Mutations in an antibody Fv directed at a DUF1508 protein

The starting design was an antibody Fv modelled across the strands and helix of a DUF1508 domain-containing protein from Rhodospirillales. All structures described here, and all gains, losses and neutral effects, were computed rather than measured.

Target sequence: MGVHDIMITEPHPCRRGFFRRIYARIQTSHTGDYWIWRQIDETGQPLTDAERSFESEDAALSDAVRSLNGQAVAI

Starting design: VH: EVQLVQSGAEVKKPGASVKVSCKASGYNFAVYITHWVRQAPGQGLEWIGGIYALLGKIVYRRKFQGRVTMTADTSTSTVYMELSSLRSEDTAVYYCARLQSFRSGNVWGQGTLVTVSS VL: DVQVTQSPSSLSASVGDRVTITCRSSQSLLFDGRKNYLSWYLHKPGKAPQLLIYEASNRASGVPDRFSGSGSGTDFTLTISSLQPEDFATYYCMQDLEYPYTFGQGTKVEIK

Predicted structure:
């Protein structure tokens, strides 16, 4: 099990031409034969359920980064 | 075992280009931004730019825009910084770094001396 | 861009002295009313920079207790409570609130 702070990059809402730094905390877990990830809060409580399983921690982390940066305007 | 290992020192003539490599080990480098920082003799630290390899996002300091190119090769876990049209004032030690200061940690390469002289 | 300016540019001090270095930012580094994105680094010739303080006041792992950071918004201070011989170095503040990241010009601390 690992805890990672990943950066979400997006334009600064109040300053044109600037980028705002937002970090999301990710927990990775090895369950049986698979890795999963979920977003957690500052106290370690899950903010999301695990949606997909992966063959490695690297794959889970890569999916987390892509999902959260692709979901910066989540609907 | 988290580390960044850079390529060796280089001597270049004015007008040439230099490409410095920075190999990451012990972590998934593509999910973090790799930054480049330099220090010229007798000068302070200067941030050059950074690359977020997984997302393909790159930011350069305006001063270097047009002369610097950052790339990554995920198959070798290596980040590159190329600086073109070299001048004597580009003589410096160049560092790659992961600058996340909390939990994931701050990691620096050993530095690469680039000397630009006639 | 956010500029950070250090004071003094250099100082000489004796072992055991209390040393104070200041850093002033051109814009507030306080994000969301919670965290100040200001770091302090130590740099010795021939070595990579070493993180001392992050988020204005948090000591990095392995950094001795004599190093402390304080301040909020635009004004920040690094304090070395009792200067040791190994503290001879140049110190930099850096803002990491937004790109481009910017360093102060540095403060060279020389041991008398």
């Amino acid at each position: 099990m690992g805890v990672h702070d990943i950066m979400i990059t997006e334009p600064h809402p109040c300053r044109r031409g600037f980028f705002r730094r937002i970090y999301a905390r990710i927990q990775t877990s090895h369950t049986g034969d698979y890795w999963i990830w979920r977003q957690i809060d500052e106290t370690g409580q899950p903010l999301t359920d695990a949606e997909r399983s992966f063959e490695s921690e690297d794959a889970a982390l890569s999916d987390a980064v892509r999902s959260l940066n692709g979901q910066a305007v989540a609907i | 075992e988290v580390q960044l290992v850079q390529s060796g020192a280089e001597v270049k003539k004015p007008g040439a280009s230099v490409k410095v490599s920075c190999k990451a080990s012990g972590y998934n480098f593509a999910v973090y931004i790799t930054h480049w920082v330099r220090q010229a003799p007798g000068q302070g630290l200067e941030w050059i730019g950074g690359i977020y390899a997984l997302l393909g996002k790159i930011v350069y300091r305006r001063k270097f825009q047009g002369r610097v190119t950052m790339t990554a090769d995920t198959s070798t876990s290596t980040v590159y910084m190329e600086l073109s049209s070299l001048r004597s004032e580009d003589t410096a030690v160049y560092y790659c770094a992961r600058l996340q200061s909390f939990r994931s940690g701050n990691v620096w390469g050993q530095g690469t001396l680039v000397t630009v002289s006639s | 861009d956010v500029q950070v300016t250090q004071s003094p540019s250099s100082l000489s001090a004796s072992v055991g002295d209390r040393v104070t270095i200041t850093c002033r930012s051109s814009q507030s580094l306080l994000f969301d009313g919670r965290k100040n994105y200001l770091s302090w680094y130590l740099h010795k010739p021939g070595k990579a920079p070493q993180l001392l303080i992050y988020e204005a006041s948090n000591r990095a792992s392995g950094v001795p207790d004599r190093f402390s950071g304080s301040g909020s918004g635009t004004d920040f201070t690094l304090t070395i409570s009792s200067l040791q011989p190994e503290d001879f170095a140049t110190y930099y503040c850096m803002q990491d609130l937004e790109y481009p990241y910017t360093f102060g010009q540095g403060t060279k601390v020389e041991i008398k």

Numbering is sequential along each chain; binder residues are marked heavy or light, and unmarked residues belong to the target. Heavy Asn28, Val31, Leu54 and Leu55 lay along the target helix from Asp58 to Asn69. Heavy Ile33 and Tyr52 met Met7 on a strand, and heavy CDR3 covered Asp5, Tyr23 and Arg25. The light chain touched Arg20 and Arg21 and formed salt bridges with Arg15 and Glu42.

The first mutant carried light G33R, at a CDR1 glycine with no lasting target contact. It was predicted to match the starting design, which remained the template, the best design so far. The arginine also found no partner and probably faced solvent, although heavy Arg103 gained contact with Val3.

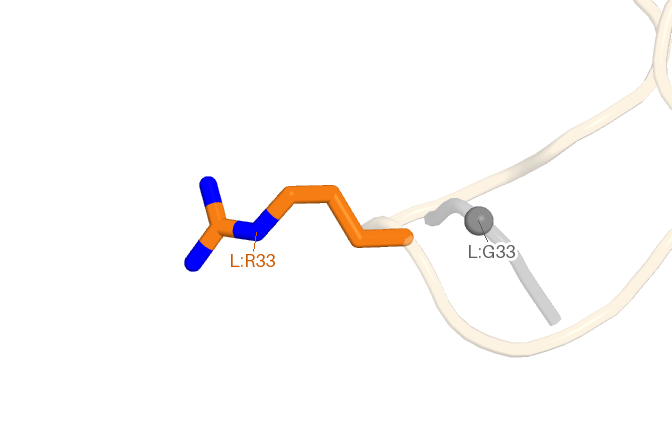
Light G33R, with the old side chain gray and the new one orange; target residues, blue in close-ups, are too distant to appear. In every panel, a dashed line is a polar contact in that particular model; the text goes by what most predictions agree on, which may be fewer bonds.

Heavy N28Y and Y52W were made together. Heavy Asn28 had touched Asp58, while heavy Tyr52 had lain against Met7, Thr9 and Val65 and hydrogen-bonded to the Met7 backbone. The mutant was predicted to bind more readily and became the template. Heavy Tyr28 kept Asp58 and added a hydrogen bond to Ser62, and heavy Trp52 met Met7, Val65, Asn69 and Ile75. The pose shifted, breaking the Glu42 salt bridge and bringing heavy Ile33, Lys57 and Val59 onto Ile75. Greater nonpolar burial plausibly helped, though this comparison could not divide the credit.

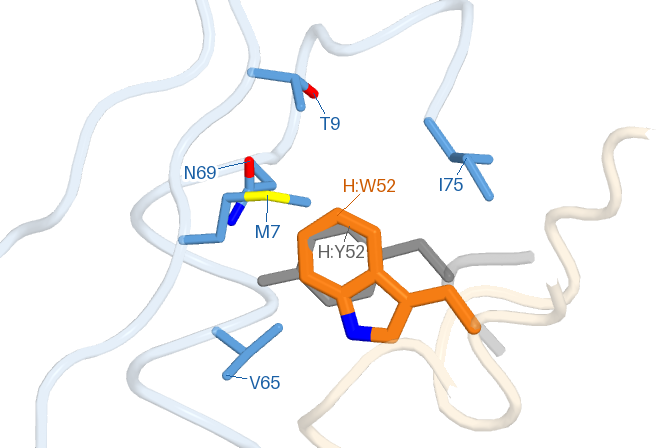
Heavy Y52W with target Met7, Thr9, Val65, Asn69 and Ile75.

Light Y99E replaced a CDR3 tyrosine that rested against Arg21 and Ile75. On this prediction, binding would be about the same, and the template was kept. The glutamate formed a salt bridge with Arg21, perhaps offsetting the loss of Ile75 contact both here and at heavy Trp52.

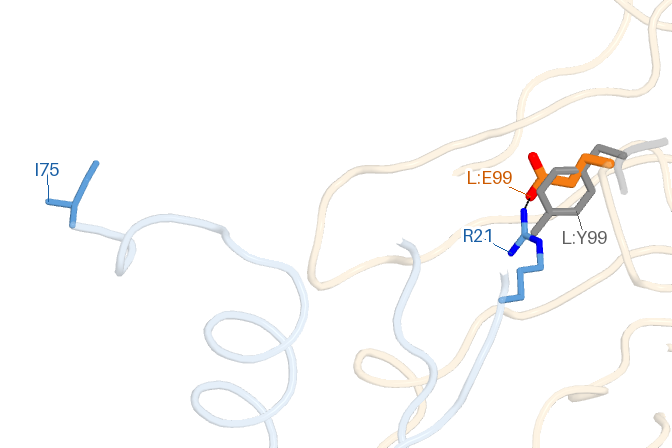
Light Y99E with target Arg21 and Ile75.

Heavy W52N removed the CDR2 indole lying against Met7, Val65, Asn69 and Ile75. Predicted binding was reduced. The asparagine held no steady contact, and heavy Ile33 and Lys57 left Ile75 as the pose shifted. A small polar side chain apparently could not fill this largely nonpolar site, and new hydrogen bonds elsewhere did not compensate.

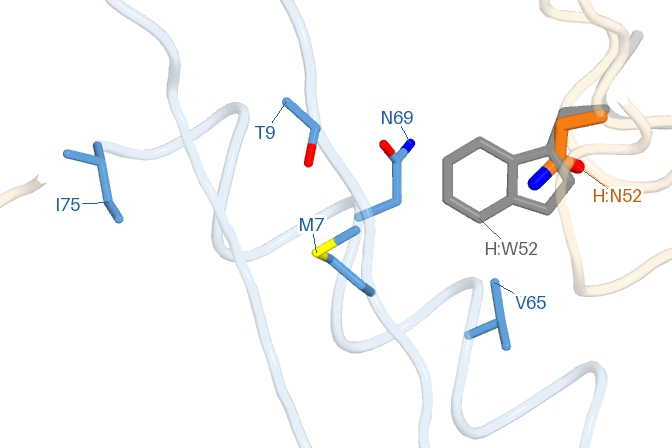
Heavy W52N with target Met7, Thr9, Val65, Asn69 and Ile75.

Heavy W52L replaced the same tryptophan and was paired with light F31Y, at a CDR1 ring touching His12 and Arg20. Introducing both was expected to lower binding. Light Tyr31 hydrogen-bonded to Glu10 and touched Arg20 and Ile22, but heavy Leu52 lost hold of the target, and heavy Ile33, Lys57 and Val59 left Ile75. Those losses seemed the likelier cause.

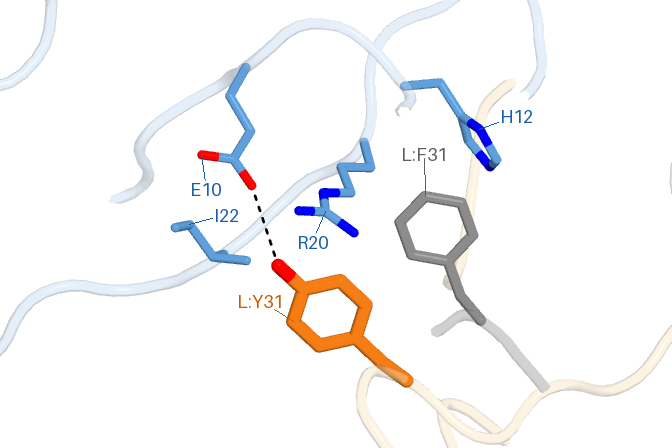
Light F31Y with target Glu10, His12, Arg20 and Ile22.

Heavy Y28N reverted the CDR1 tyrosine that touched Asp58 and hydrogen-bonded to Ser62. This binder was predicted to underperform the template. The asparagine bonded to the Asp58 backbone but no longer reached Ser62. Since heavy Trp52 was retained, the tyrosine made its own contribution, probably by spanning a turn of the helix.

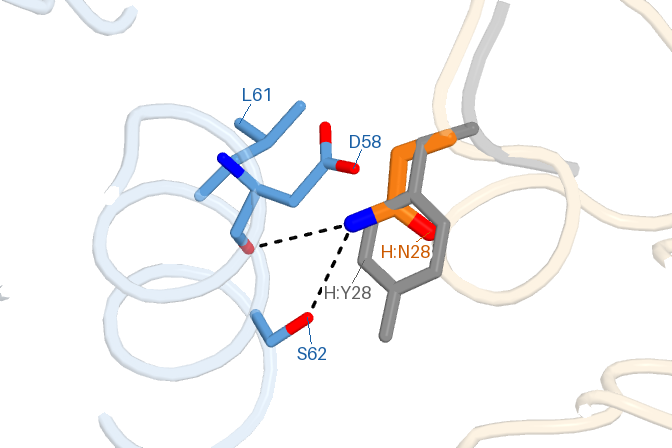
Heavy Y28N with target Asp58, Leu61 and Ser62.

Heavy W52L was next made alone, removing the ring from between Met7, Val65 and Ile75. The modelled binder then bound less readily. Leucine again made no lasting contact, the pose shifted, and the neighboring Ile75 contacts disappeared. This mutation was thus sufficient for a loss without light F31Y, suggesting that the site required size and shape as well as hydrophobicity.

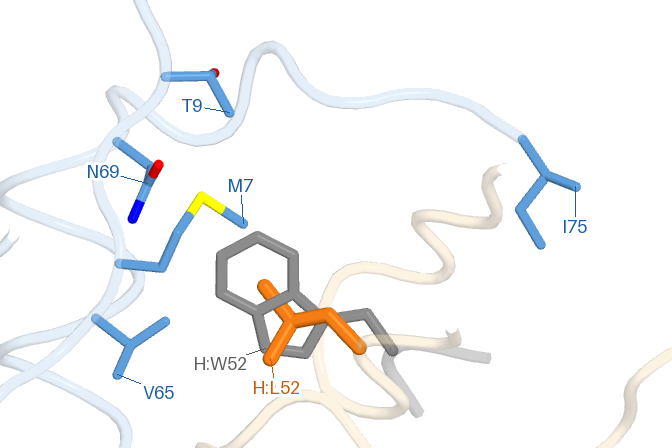
Heavy W52L with target Met7, Thr9, Val65, Asn69 and Ile75.

Heavy I33L and L54Y altered an isoleucine touching Met7 and Ile75 and a leucine lying along Ser62, Val65 and Arg66. On this prediction, the pair would make binding much weaker. The Fv adopted a different pose, with heavy Leu33 grazing Glu51 and heavy Tyr54 against Leu47. The tyrosine may have been too bulky for the helix face, but neither mutation was tested alone.

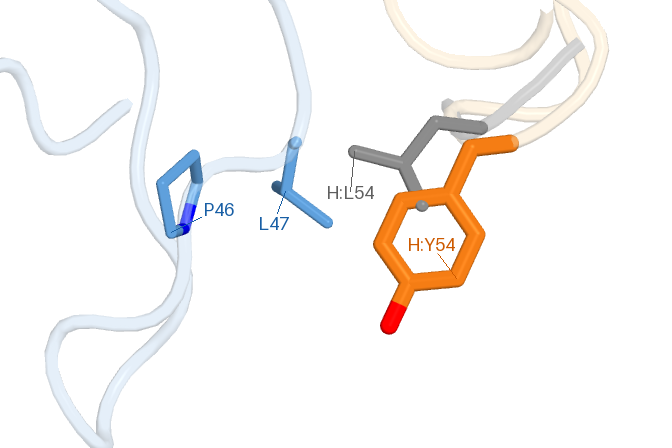
Heavy L54Y with target Pro46 and Leu47, the old binder overlaid on the new pose.

Heavy Y28T and V59W changed the tyrosine at Asp58 and Ser62 and a CDR2 valine touching Ile75. Binding, as computed, was reduced. Heavy Thr28 hydrogen-bonded to Asp58 but missed Ser62, heavy Trp59 found no steady partner, and heavy Ile33, Trp52 and Lys57 lost Ile75. Either the shorter reach along the helix or crowding near Ile75 could have been responsible.

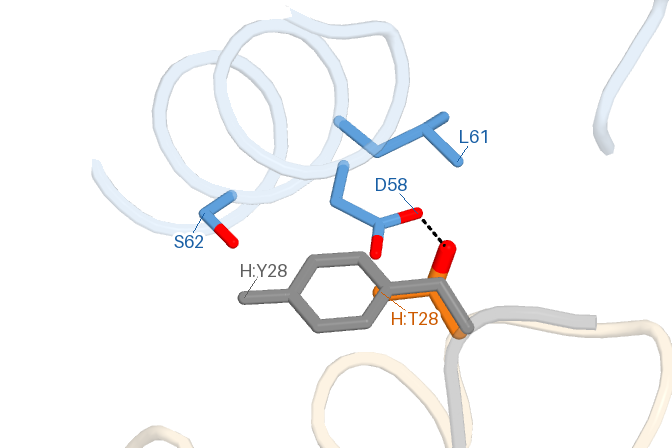
Heavy Y28T with target Asp58, Leu61 and Ser62.

Heavy W52I put a branched aliphatic residue in place of the indole that bridged Met7, Val65 and Ile75. Introducing it lowered predicted binding. The isoleucine only brushed Met7, and the shifted pose exchanged the Ile75 contacts for polar ones with His4, Arg21 and Glu42. Like asparagine and leucine, it seemed too small to hold the cluster together.

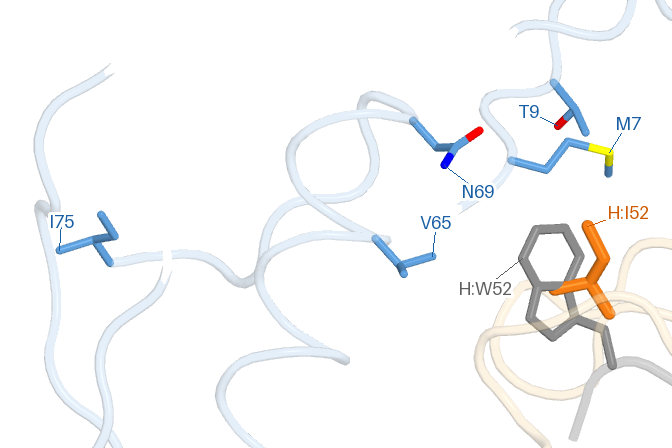
Heavy W52I with target Met7, Thr9, Val65, Asn69 and Ile75.

Heavy F102I replaced a CDR3 phenylalanine lying against Asp5 and Tyr23. This binder was predicted to outbind the template and took its place. The isoleucine kept both contacts, heavy Val31 gained Ile6, and heavy Leu55 left Asn69. Heavy Arg103 also no longer sat near Arg25, so a closer fit to the strands and less charge repulsion may both have contributed.

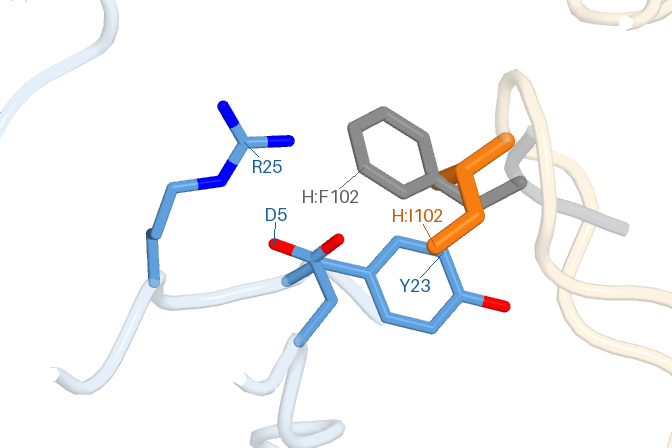
Heavy F102I with target Asp5, Tyr23 and Arg25.

Heavy I102L exchanged that isoleucine, at Asp5 and Tyr23, for its isomer. The mutant was predicted to bind less readily. Leucine touched the same residues, while heavy Val31 lost Ile6 and heavy Leu55 and Arg103 gained contacts. These changes did not clearly explain the result. Isoleucine's beta branch, absent from both leucine and phenylalanine, may have suited the loop.

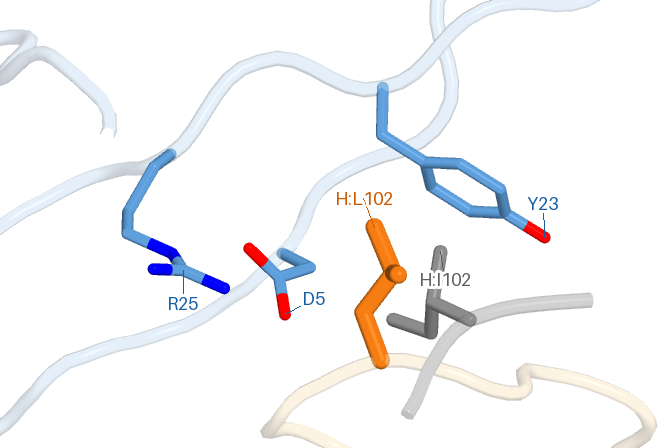
Heavy I102L with target Asp5, Tyr23 and Arg25.

Light E98Q neutralized a CDR3 glutamate that only skimmed Phe18 and Arg21. On this prediction, binding would be essentially no different, and the template stood. The glutamine settled against Phe18, and light Tyr101 hydrogen-bonded to Arg21. The negative charge apparently mattered little in this pose.

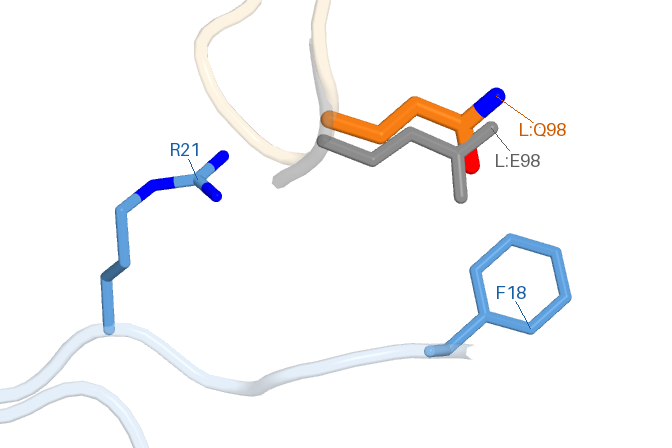
Light E98Q with target Phe18 and Arg21.

Heavy I33L was combined with heavy Q100V. The isoleucine had touched Met7 and Ile75, and the CDR3 glutamine had lain against Tyr23 and hydrogen-bonded to the Asp5 backbone. Expected binding was reduced. Heavy Leu33 retained both partners, while heavy Val100 touched Tyr23 and bonded to it through its own backbone. Valine has no polar side chain to engage Asp5, a plausible cost, although a subtler effect of the leucine could not be excluded.

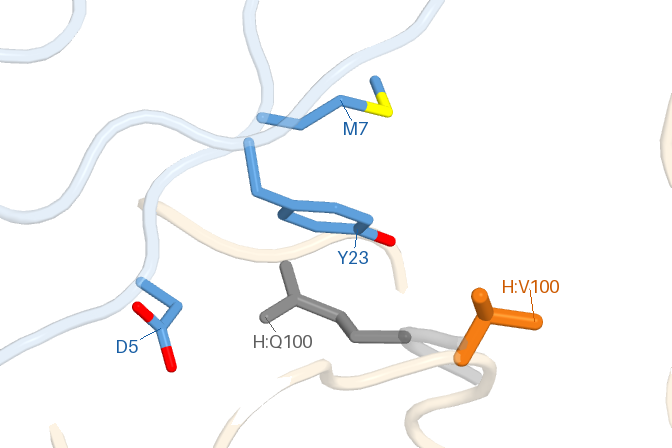
Heavy Q100V with target Asp5, Met7 and Tyr23.

Heavy Y32N and light L97W replaced a tyrosine touching Ile6 and a leucine whose backbone bonded to Arg21. Introducing them was predicted to lower binding sharply. Light Trp97 kept that bond and reached His12, but heavy Asn32 merely grazed Asp5. Heavy Val31 lost Ile6, heavy Gln100 its bond to Asp5, and light Asp32 its salt bridge with Arg20. New light-chain bonds to Arg15 apparently could not replace this hold on the strands.

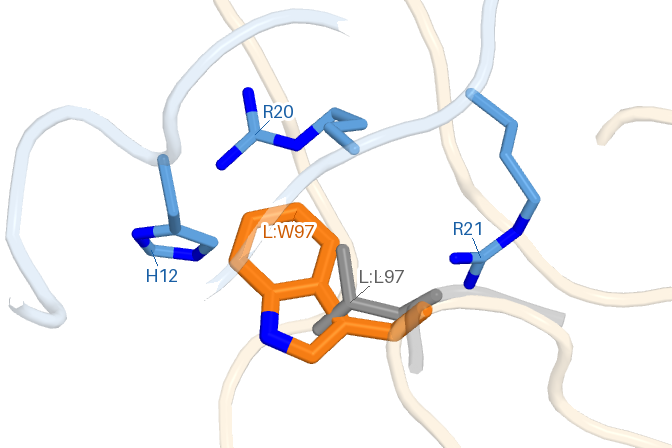
Light L97W with target His12, Arg20 and Arg21.

Heavy W52M and I58L changed the tryptophan on Met7, Val65 and Ile75 and an isoleucine at the fringe of Ile75. This binder was predicted to underperform the template by a wide margin. Heavy Met52 scarcely reached Val65, heavy Leu58 made no steady contact, and the shifted pose lost the Ile75 cluster. Flexible methionine probably could not stand in for the indole, though the second mutation may have added to the loss.

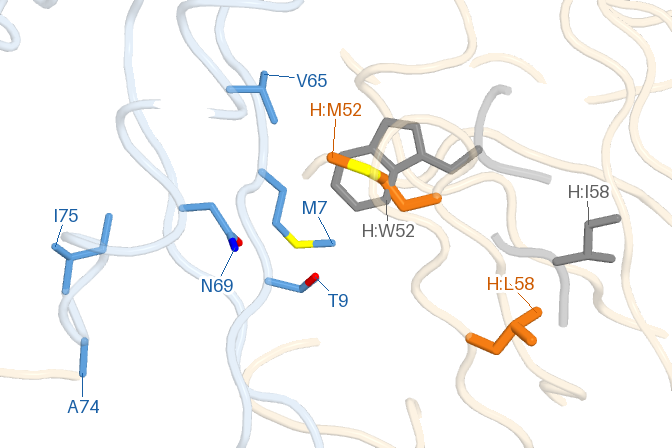
Heavy W52M and I58L with target Met7, Val65, Asn69 and Ile75.

Light Y37W enlarged a CDR1 tyrosine that hydrogen-bonded to the Arg21 backbone. The modelled binder bound much as before, and the mutation was not retained. The tryptophan gave up the bond and rested against Tyr23, seemingly an even trade.

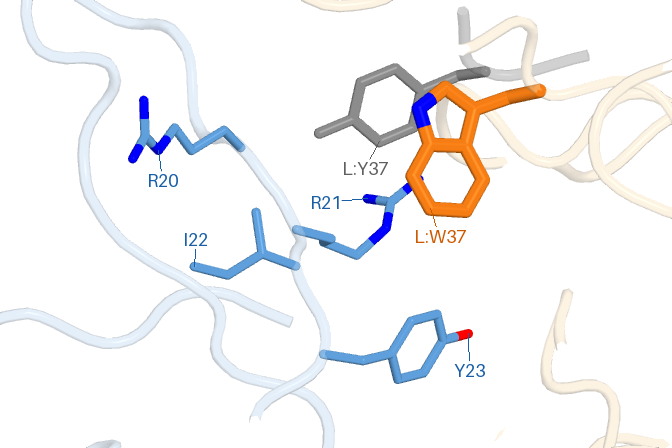
Light Y37W with target Arg20, Arg21, Ile22 and Tyr23.

Heavy K57W and light E98W replaced a lysine lying along Val73 and Ile75 and the glutamate near Phe18 and Arg21. On this prediction, they would make binding far weaker. Light Trp98 met Phe18, but heavy Trp57 held no contact, and Ile75 slipped from heavy Ile33, heavy Trp52 and light Tyr99. Disruption around Ile75 was the likely cause, though the mutations were not separated.

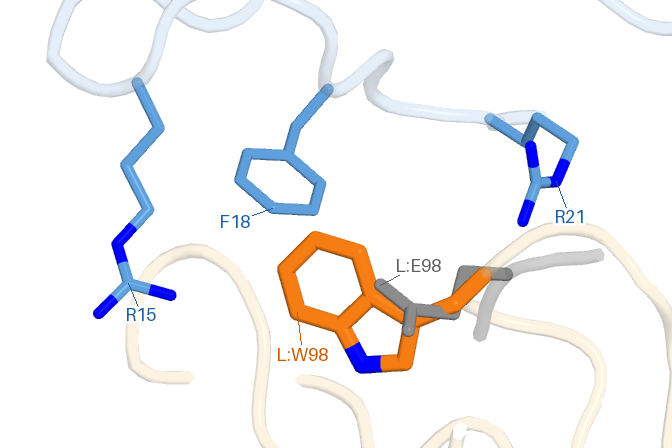
Light E98W with target Arg15, Phe18 and Arg21.

The best design overall carried heavy N28Y, Y52W and F102I, with the light chain unchanged. It was predicted to bind far better than the starting design, and its interface was modelled with moderate confidence.

Final design: VH: EVQLVQSGAEVKKPGASVKVSCKASGYYFAVYITHWVRQAPGQGLEWIGGIWALLGKIVYRRKFQGRVTMTADTSTSTVYMELSSLRSEDTAVYYCARLQSIRSGNVWGQGTLVTVSS VL: DVQVTQSPSSLSASVGDRVTITCRSSQSLLFDGRKNYLSWYLHKPGKAPQLLIYEASNRASGVPDRFSGSGSGTDFTLTISSLQPEDFATYYCMQDLEYPYTFGQGTKVEIK

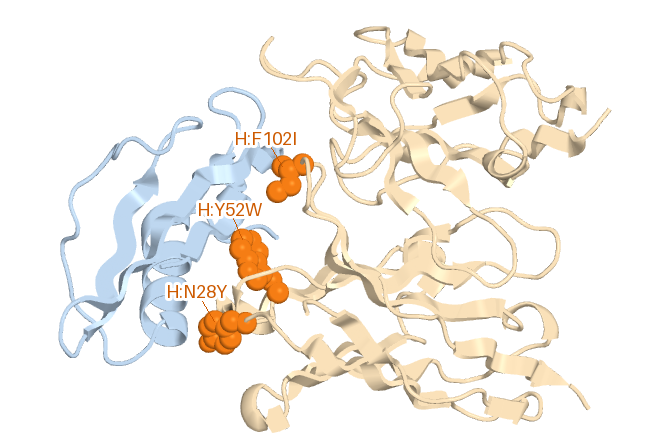
The final complex, with the target pale blue, the binder pale orange and side chains that differ from the start as orange spheres.

The predictions favored a binder whose heavy chain covered the nonpolar patch of Met7, Val65 and Ile75, using tryptophan at heavy 52 flanked by heavy Ile33, Lys57 and Val59. Along the helix they preferred tyrosine at heavy 28, long enough to touch Asp58 and bond to Ser62. Against Asp5 and Tyr23 they preferred isoleucine at heavy 102 over phenylalanine or leucine. Heavy Tyr32, Leu54 and Gln100 also appeared worth keeping, though the evidence for them, as for the flanking residues, came from paired mutations. Light 33, 37, 98 and 99 each tolerated a substitution without predicted gain. The predictions argued against smaller side chains at heavy 28 or 52 and, less certainly, against bulky aromatics at heavy 54, 57 or 59 or light 97. New polar contacts elsewhere did not make up for losing the cluster around Ile75.